The binder covered a surface of a LexA family transcriptional regulator from Balneolaceae made up of exposed β-strands, their flanking loops and a neighbouring helical stretch. It was a 76-residue minibinder that laid a strand and two helices against this surface.

Target sequence: MIAQAQQPGSLQKNRLKIKRSTETGFPSPATDHLEDRLNLQEHVVRNPSATFFCRVKGSDDEELGVFDGDLLVVDRSLAFKHHSLVIARVEGEHRVCRLWNRGRRWSLQLSGNRFIHLDRDRPAEELMWGVVSHIIHSCI

Starting binder sequence: SEESEEAGEFGSGALRVEIPVPAEDLIYFAENGKPPFPPDEKYYPDEDVEMTYEQFIKNAEEVLEELKKAFGLENQ

Computed backbone of the complex, before any changes:
């Protein structure tokens, strides 16, 4: 039953296999941090070099589904699609927006239900910083 | 509209974001117990974002703790 995780022999091997312990799962605090890294990659971080964690600031916005204090996982390698939640550079700030395509025209929905229409001559990529792939919202 | 304009004048009414940590550097921190830059240098996770060594550590620890809670990594 518990024969596996608690085997003393495996404890010895783990510590002796230390090599960049932080990288190969060797003992010490790295073991706990390694689990965090693996879990992150399985759930939210598909492309670490293009992924950022961004803290939301501002008033809650139920229409965008984003609330002050939320932690956003933003992947700058993802393609922008209709209904994507995105971070866009608007008026010198990074803002949370929803991207819409209606009638073959793109627009950004900002908080407060304000819309910016995107010209077909100015691709969304000029304003877009990244696609929000996950919202981490603390309910407690 | 009229209400949101008043309420959002200073916050731009906008849900804006602060970019606390690139995932690659958060992973480095989790693995090594220290930031991926020297203590006496500034860190720029993006062109418009600057952090000190202490700010990075604080932000990284907060983000890691929050991720642990969100994904069931709690306190194993």
């Amino acid at each position: 039953m518990i024969a596996q995780a608690q085997q003393p022999g495996s404890l010895q091997k783990n510590r002796l296999k230390i090599k960049r312990s932080t990288e190969t799962g060797f003992p010490s605090p790295a073991t706990d941090h390694l689990e965090d890294r693996l879990n992150l990659q399985e759930h939210v971080v598909r492309n670490p070099s293009a992924t950022f964690f961004c803290r939301v600031k501002g008033s809650d916005d139920e229409e965008l589904g984003v609330f002050d204090g939320d932690l956003l996982v933003v992947d700058r390698s993802l393609a922008f699609k209709h209904h994507s939640l995105v971070i866009a550079r608007v008026e010198g700030e990074h803002r949370v927006c929803r991207l819409w395509n209606r009638g073959r025209r793109w627009s950004l929905q900002l908080s407060g239900n304000r819309f910016i229409h995107l010209d077909r001559d100015r691709p969304a990529e000029e304003l877009m910083w990244g696609v929000v792939s996950h919202i981490i919202h603390s309910c407690i | 509209s009229e209400e949101s304009e008043e309420a959002g004048e200073f916050g731009s009414g906008a849900l804006r974001v602060e970019i606390p940590v690139p995932a690659e550097d958060l992973i480095y921190f989790a693995e090594n117990g220290k930031p991926p830059f020297p203590p006496d240098e500034k860190y720029y996770p993006d062109e418009d974002v600057e952090m000190t060594y202490e700010q990075f550590i604080k932000n990284a620890e907060e983000v890691l703790e929050e991720l642990k809670k969100a994904f069931g990594l709690e306190n194993q």

All structures and binding changes here were computed, and none was observed in an experiment. Each design was made from, and compared with, the best one so far, called the incumbent. Residues belong to the binder unless assigned to the target.

## Design 1

Swapping in Glu18Lys, Pro45Leu and Leu73Ala gave a stronger predicted binder. In the strand, Lys18 kept the backbone hydrogen bond to target Arg55 and added packing against it. Leu45, in a loop, reached target Phe52 and Trp129, where proline had only grazed Phe52, while Ala73 gave up a contact with target Asn39. The added hydrophobic contact may have helped, but no mutation was isolated. This became the incumbent, with all three carried forward.

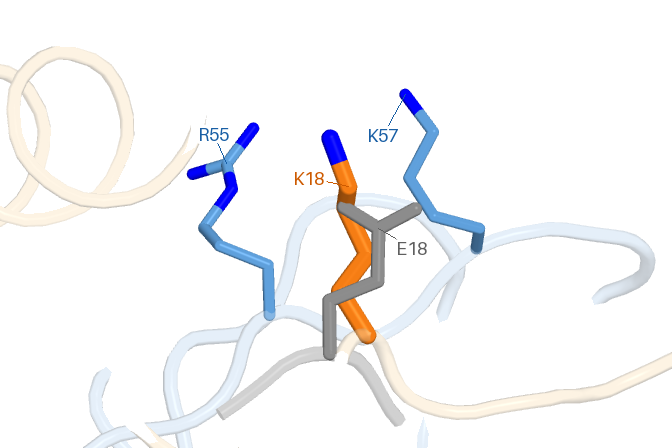
Glu18Lys beside target Arg55 and Lys57, with the old side chain gray, the new one orange and target residues blue. In every panel, a dashed line is a polar contact in that particular model; a bond that most other predictions lack is treated as absent in the text.

## Design 2

Lys18Glu, Pro22Val and Glu41Lys were evaluated together, and the predicted effect on binding was unfavorable. Glu18 kept its backbone bond to target Arg55 but stopped packing against it. Val22, at the strand's end, retained target Phe52 and added Ser49, and loop position 41 stayed out of contact. Losing proline's rigidity just before the first helix was one possible cost.

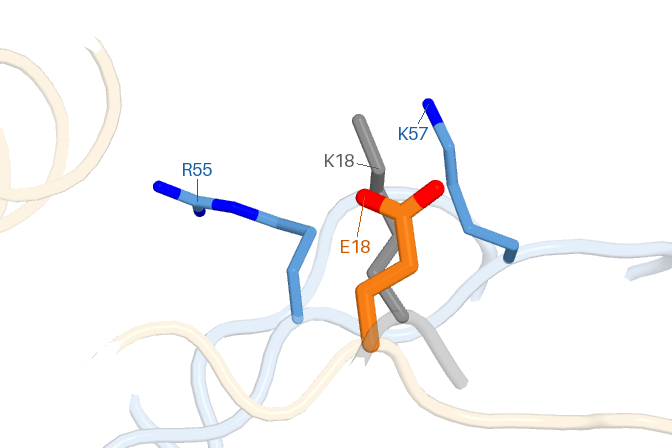
Lys18Glu with target Arg55 and Lys57.

## Design 3

Frankly, the Ser12Ala, Leu26Asn and Glu62Val mutant looked like a large step backward in predicted binding. It could not be placed reliably on the target. Previously, Ser12 had made no lasting contact, Glu62 had skimmed target Arg55, and Leu26 in the first helix had rested on target Phe53. A polar amide suits that aromatic surface poorly, making Asn26 a plausible but unproven culprit.

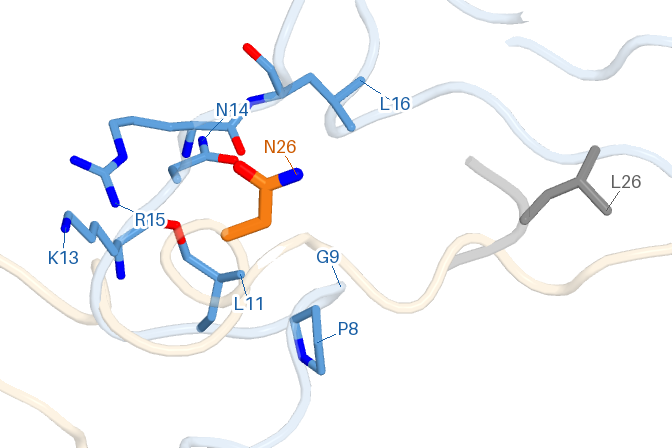
Leu26Asn laid onto the earlier pose, with target residues including Leu11, Lys13 and Leu16.

## Design 4

For Glu5Asp, Ala7Gly and Gly13Ser, predicted binding was essentially unchanged from the incumbent. These positions in the N-terminal loop had no stable hold on the target before or after, which probably explained their tolerance.

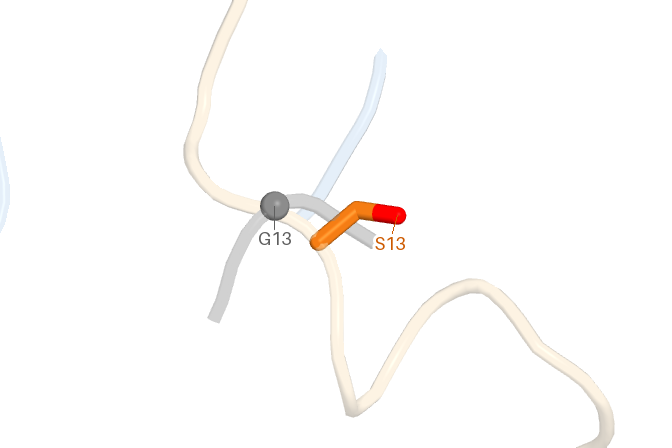
Gly13Ser, with the old binder laid onto the new pose and no target residue near enough to draw.

## Design 5

The Leu64Glu variant's predicted affinity appeared lower than the incumbent's. Leu64, in the second helix, had only brushed target Leu34, and glutamate lost even that. As the pose moved, Val17 left target Val96 and Pro20 left target His94. So faint a direct contact hardly explained the result; leucine may have supported the binder's own hydrophobic packing.

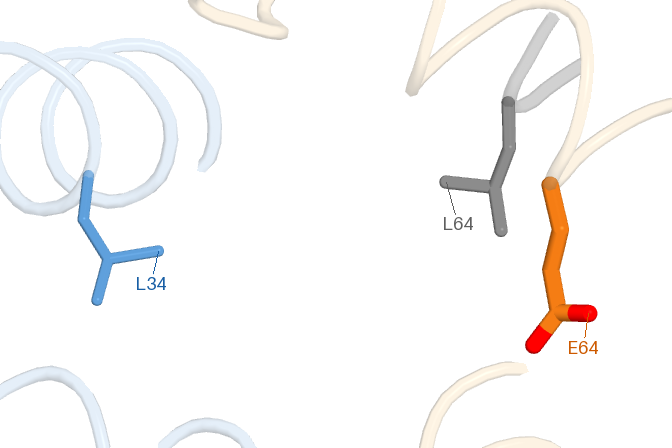
Leu64Glu near target Leu34.

## Design 6

Between the incumbent and the variant with Lys18Glu, Val21Thr and Pro22Ser, the better predicted binder was the incumbent. Glu18 again lost packing against target Arg55. Thr21 preserved the backbone bond to target Phe53 and Ser22 still met target Phe52, but Leu45 slipped off target Trp129. A more polar, flexible strand end may have suited this aromatic patch less well.

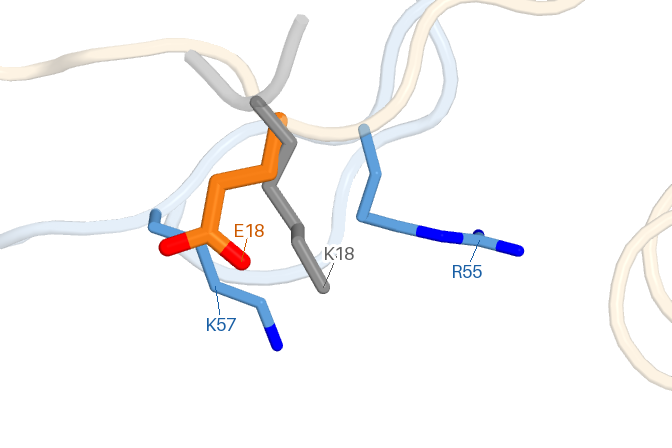
Lys18Glu alongside target Arg55 and Lys57.

## Design 7

With Glu2Arg, Ala23Gly and Asp46Glu swapped in, the binder was predicted to be far weaker. No dependable pose emerged. Glu2 had been out of contact, but Ala23 had nestled against target Thr51 and Phe53, and Asp46 had hydrogen-bonded to target Trp129. Glycine removes a methyl group and loosens helices, while glutamate moves the carboxylate outward, so either could have contributed.

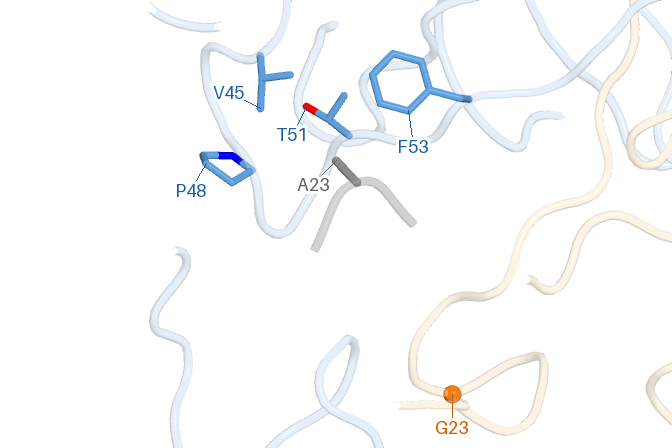
Ala23Gly laid onto the earlier pose, with target Val45, Pro48, Thr51 and Phe53.

## Design 8

Evaluating Arg16Lys, Glu41Val and Leu45Tyr gave an unfavorable prediction for binding. Lys16 kept the strand's backbone bond to target Lys57 and added contact with target Glu93, and Val41 came only fleetingly near the target's N-terminus. Tyr45 retained target Phe52 but lost Trp129. That loss, with reduced packing by Val17, Lys18 and Pro20, may have outweighed the new contact.

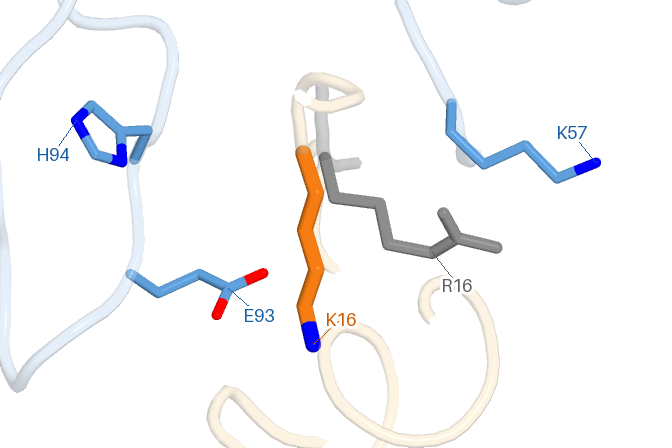
Arg16Lys with target Lys57, Glu93 and His94.

## Design 9

The Ala7Ser, Ala14Thr and Val49Gln mutant looked like a major setback in predicted binding. All three sat in loops. Ser7 remained free, Thr14 made only glancing contacts, and Gln49 added a hydrogen bond to target His94, against which valine had packed. Val17 and Pro20 lost some packing, but the contacts did not account for so large a drop.

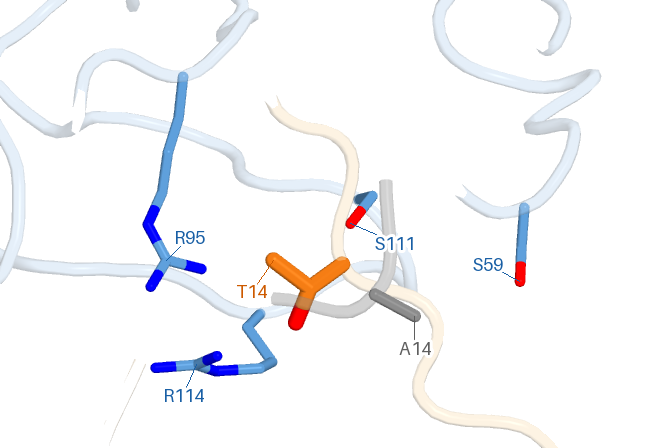
Ala14Thr near target Ser59, Arg95, Ser111 and Arg114.

## Design 10

For Pro20Leu, the predicted binding call was an improvement over the incumbent. Proline had lain against target Phe52, Cys54, His94 and Trp129, but lacks the amide hydrogen used in strand pairing. Leu20 formed a backbone hydrogen bond with target Phe53 and packed against target Cys54 and Arg55. Meanwhile Ile19 settled on target Cys54 and His94, and Val17 gained a backbone bond to that histidine.

The likely explanation was more regular pairing with the target's strand, worth more than the contacts lost at Leu15, Lys18 and Leu45. The gain belonged to this single mutation, and the design became the incumbent.

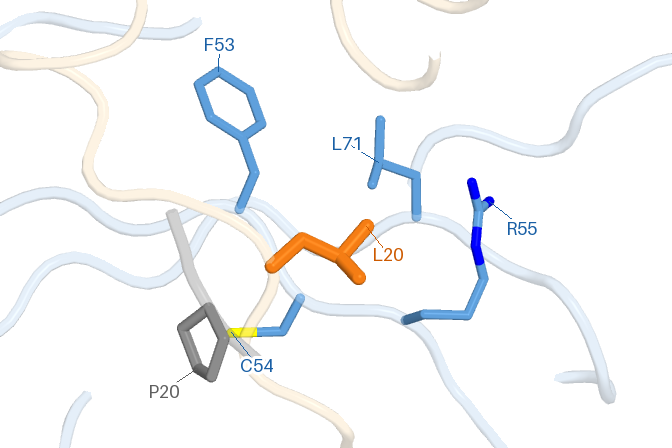
Pro20Leu, with the old binder laid onto the new pose, beside target Phe53, Cys54, Arg55 and Leu71.

## Design 11

The Glu47Gln variant's computed affinity seemed about the same as the incumbent's. Neutralizing this loop residue reduced a salt bridge with target Arg89 to a light touch. The ion pair apparently contributed little, as is common where water competes for the charges.

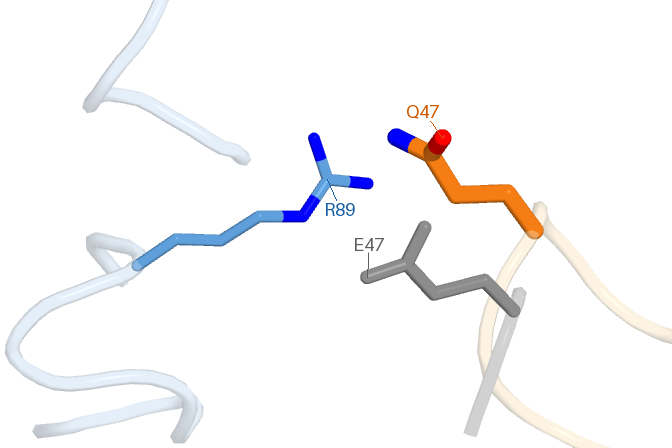
Glu47Gln by target Arg89, with the old binder laid onto the new pose.

## Design 12

Of the incumbent and the variant with Gly13Phe, Ala30Glu and Gly72Pro, neither was clearly the better predicted binder. Glu30, in the first helix, made a new salt bridge with target Arg37. Phe13 merely grazed target Ser111, and position 72 remained out of contact. The added charge pair brought no net gain in this combination, and the incumbent stayed.

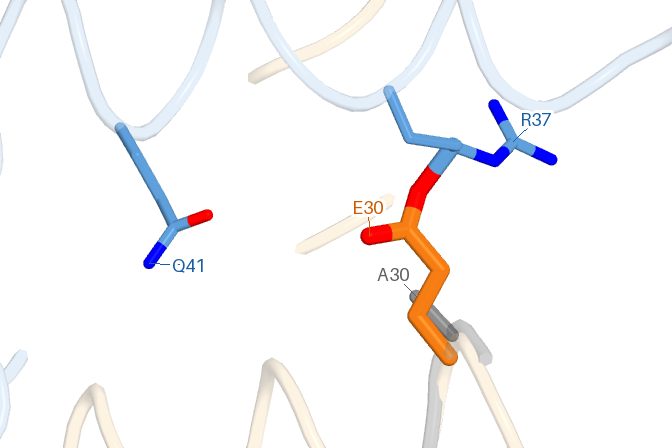
Ala30Glu with target Arg37 and Gln41.

## Design 13

Swapping in Val17Ile, Glu31Tyr and Phe71Trp left predicted binding much like the incumbent's. Ile17 kept valine's contacts with target Cys54, Ile87 and His94 and added Val56, suggesting room for a slightly larger hydrophobic group. Tyr31 lost a faint contact with target Arg37. Trp71, in the second helix, traded target His43 and Val44 for Lys13 and Leu40.

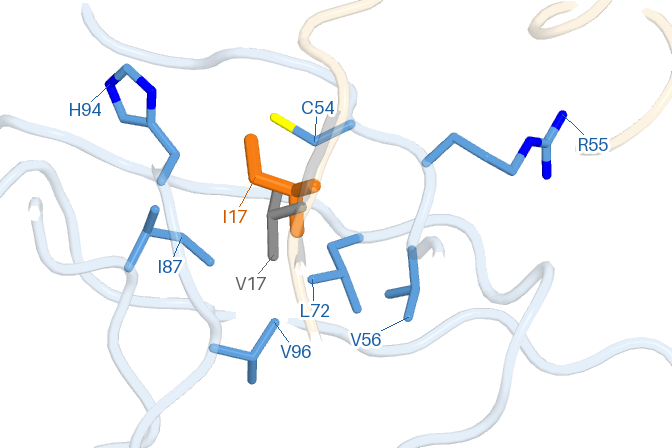
Val17Ile among target Cys54, Val56, Leu72, Ile87, His94 and Val96.

## Design 14

Glu5His, Asp48Asn and Glu62Asp were assessed together, and the predicted effect on binding was neutral. His5 lost a passing contact with target Glu91. Uncharged Asn48 gave up a salt bridge to target Arg89, and the shorter Asp62 gave up one to target Arg55. Both bridges appeared dispensable here.

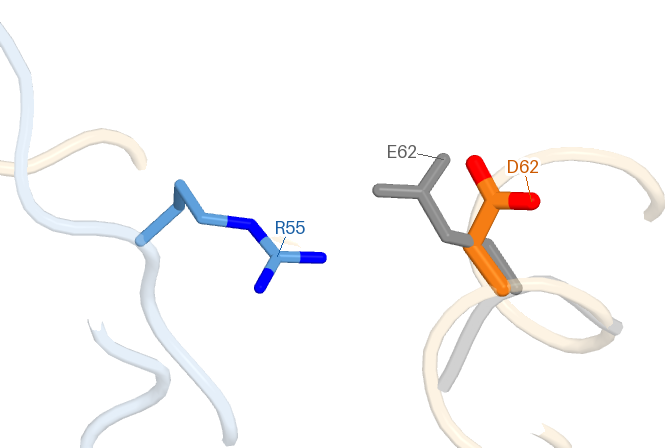
Glu62Asp by target Arg55, with the old binder laid onto the new pose.

## Design 15

The Leu15Ile, Asp46Gln and Glu66Ser mutant looked like a wash in predicted binding. Ile15, just before the strand, kept target Ser59, Asp61 and Ser111 but lost Gly58, Val66 and a backbone hydrogen bond. Position 46 touched the target only lightly in either form. Ser66 replaced a salt bridge to target Arg55 with a hydrogen bond, which perhaps partly compensated.

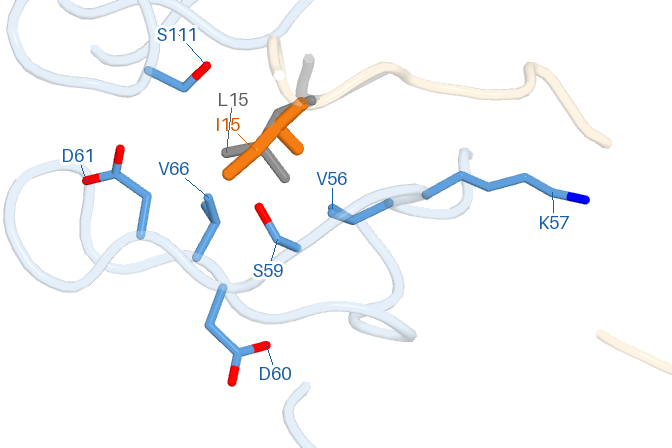
Leu15Ile with target residues including Ser59, Asp61, Val66 and Ser111.

## Design 16

For Ser12Leu, Lys18Glu and Leu45Pro, predicted binding improved relative to the incumbent. Where serine had found no lasting contact, Leu12 packed against target Arg95 and Leu110, and its backbone hydrogen-bonded to target Ser111. Glu18 formed a salt bridge with target Lys57, while position 45 only skimmed target Phe52 either way.

A new hydrophobic anchor and better charge matching were plausible causes, though neither was isolated. Lys18Glu had also appeared in designs 2 and 6, both predicted weaker, without this bridge and before Pro20Leu. All three mutations entered the new incumbent.

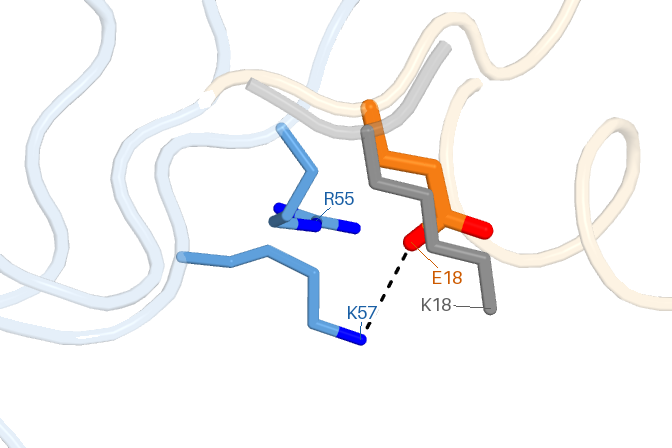
Lys18Glu next to target Arg55 and Lys57.

## Design 17

The Val17Asn variant's predicted affinity came out below the incumbent's. Valine had filled a largely hydrophobic pocket including target Cys54, Leu72, Ile87 and Val96. Asparagine made only loose contact there and lost the backbone bond to target His94, and Leu12 came away from the target too. Together with the tolerated isoleucine, this suggested that the pocket favored a nonpolar, β-branched side chain.

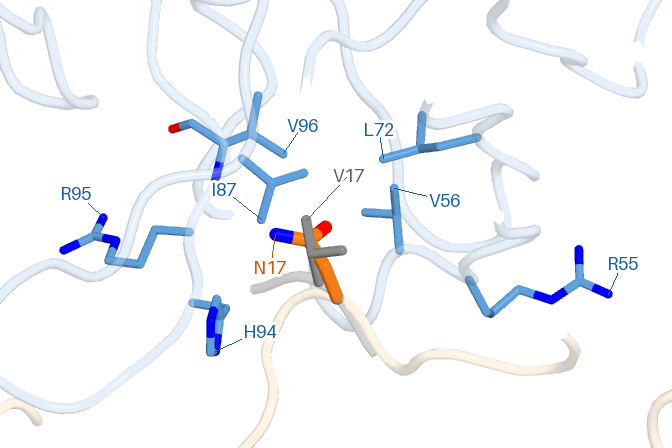
Val17Asn with target Val56, Leu72, Ile87, His94 and Val96.

## Design 18

Set against the variant with Leu12Pro, Glu18Ile and Ala23Gly, the incumbent was the better predicted binder. Pro12 lost target Arg95, Leu110 and Ser111, making a backbone bond to target Arg114 instead. Ile18 could not form the salt bridge to target Lys57. Gly23 kept its backbone bond to target Thr51 but lost alanine's packing, including that on target Val45, Pro48 and Phe53. Any of these could have cost affinity.

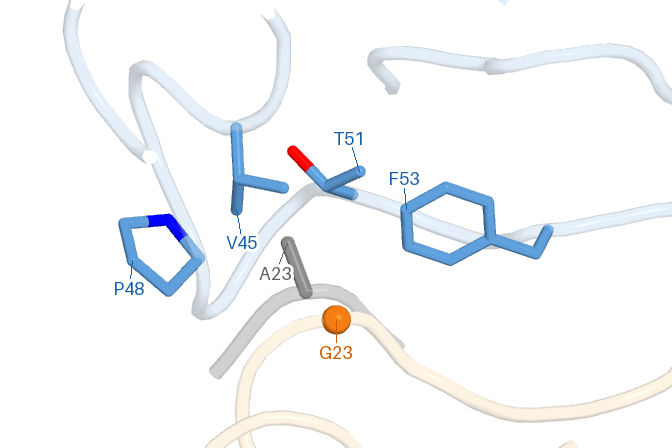
Ala23Gly with target Val45, Pro48, Thr51 and Phe53.

## What the target wants

Design 16 was the best overall, with a confidently modelled interface and far better predicted binding than the start. Positions 18 and 45 had reverted, leaving Ser12Leu, Pro20Leu and Leu73Ala as its net mutations.

Final binder sequence: SEESEEAGEFGLGALRVEILVPAEDLIYFAENGKPPFPPDEKYYPDEDVEMTYEQFIKNAEEVLEELKKAFGAENQ

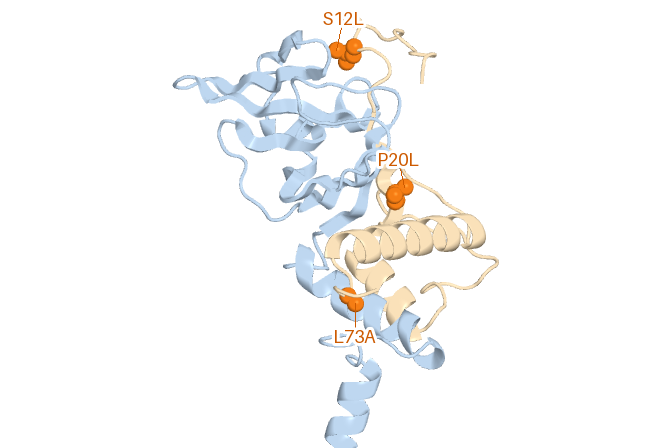
The final complex, with the target pale blue, the binder pale orange and side chains that differ from the start as orange spheres.

The predictions favored a strand at positions 16 to 21 pairing through its backbone with target Phe53, Arg55 and Lys57, with leucine rather than proline at 20 and valine or isoleucine in the pocket at 17. On less direct evidence, they favored leucine at 12 against target Leu110, glutamate at 18 facing target Lys57 once Leu20 was present, and retaining Pro22, Ala23 and Leu26 around target Phe52 and Phe53. Hydrophobic Val63, Leu67 and Phe71 completed the modelled interface over target Leu40, Val44, Phe53 and Leu71.

The predictions disfavored asparagine at 17 and glutamate at 64, and every combination containing glycine at 23 also fared worse. Salt bridges to target Arg37, Arg55 and Arg89 came or went with little predicted effect, so backbone pairing and snug nonpolar packing appeared to matter more.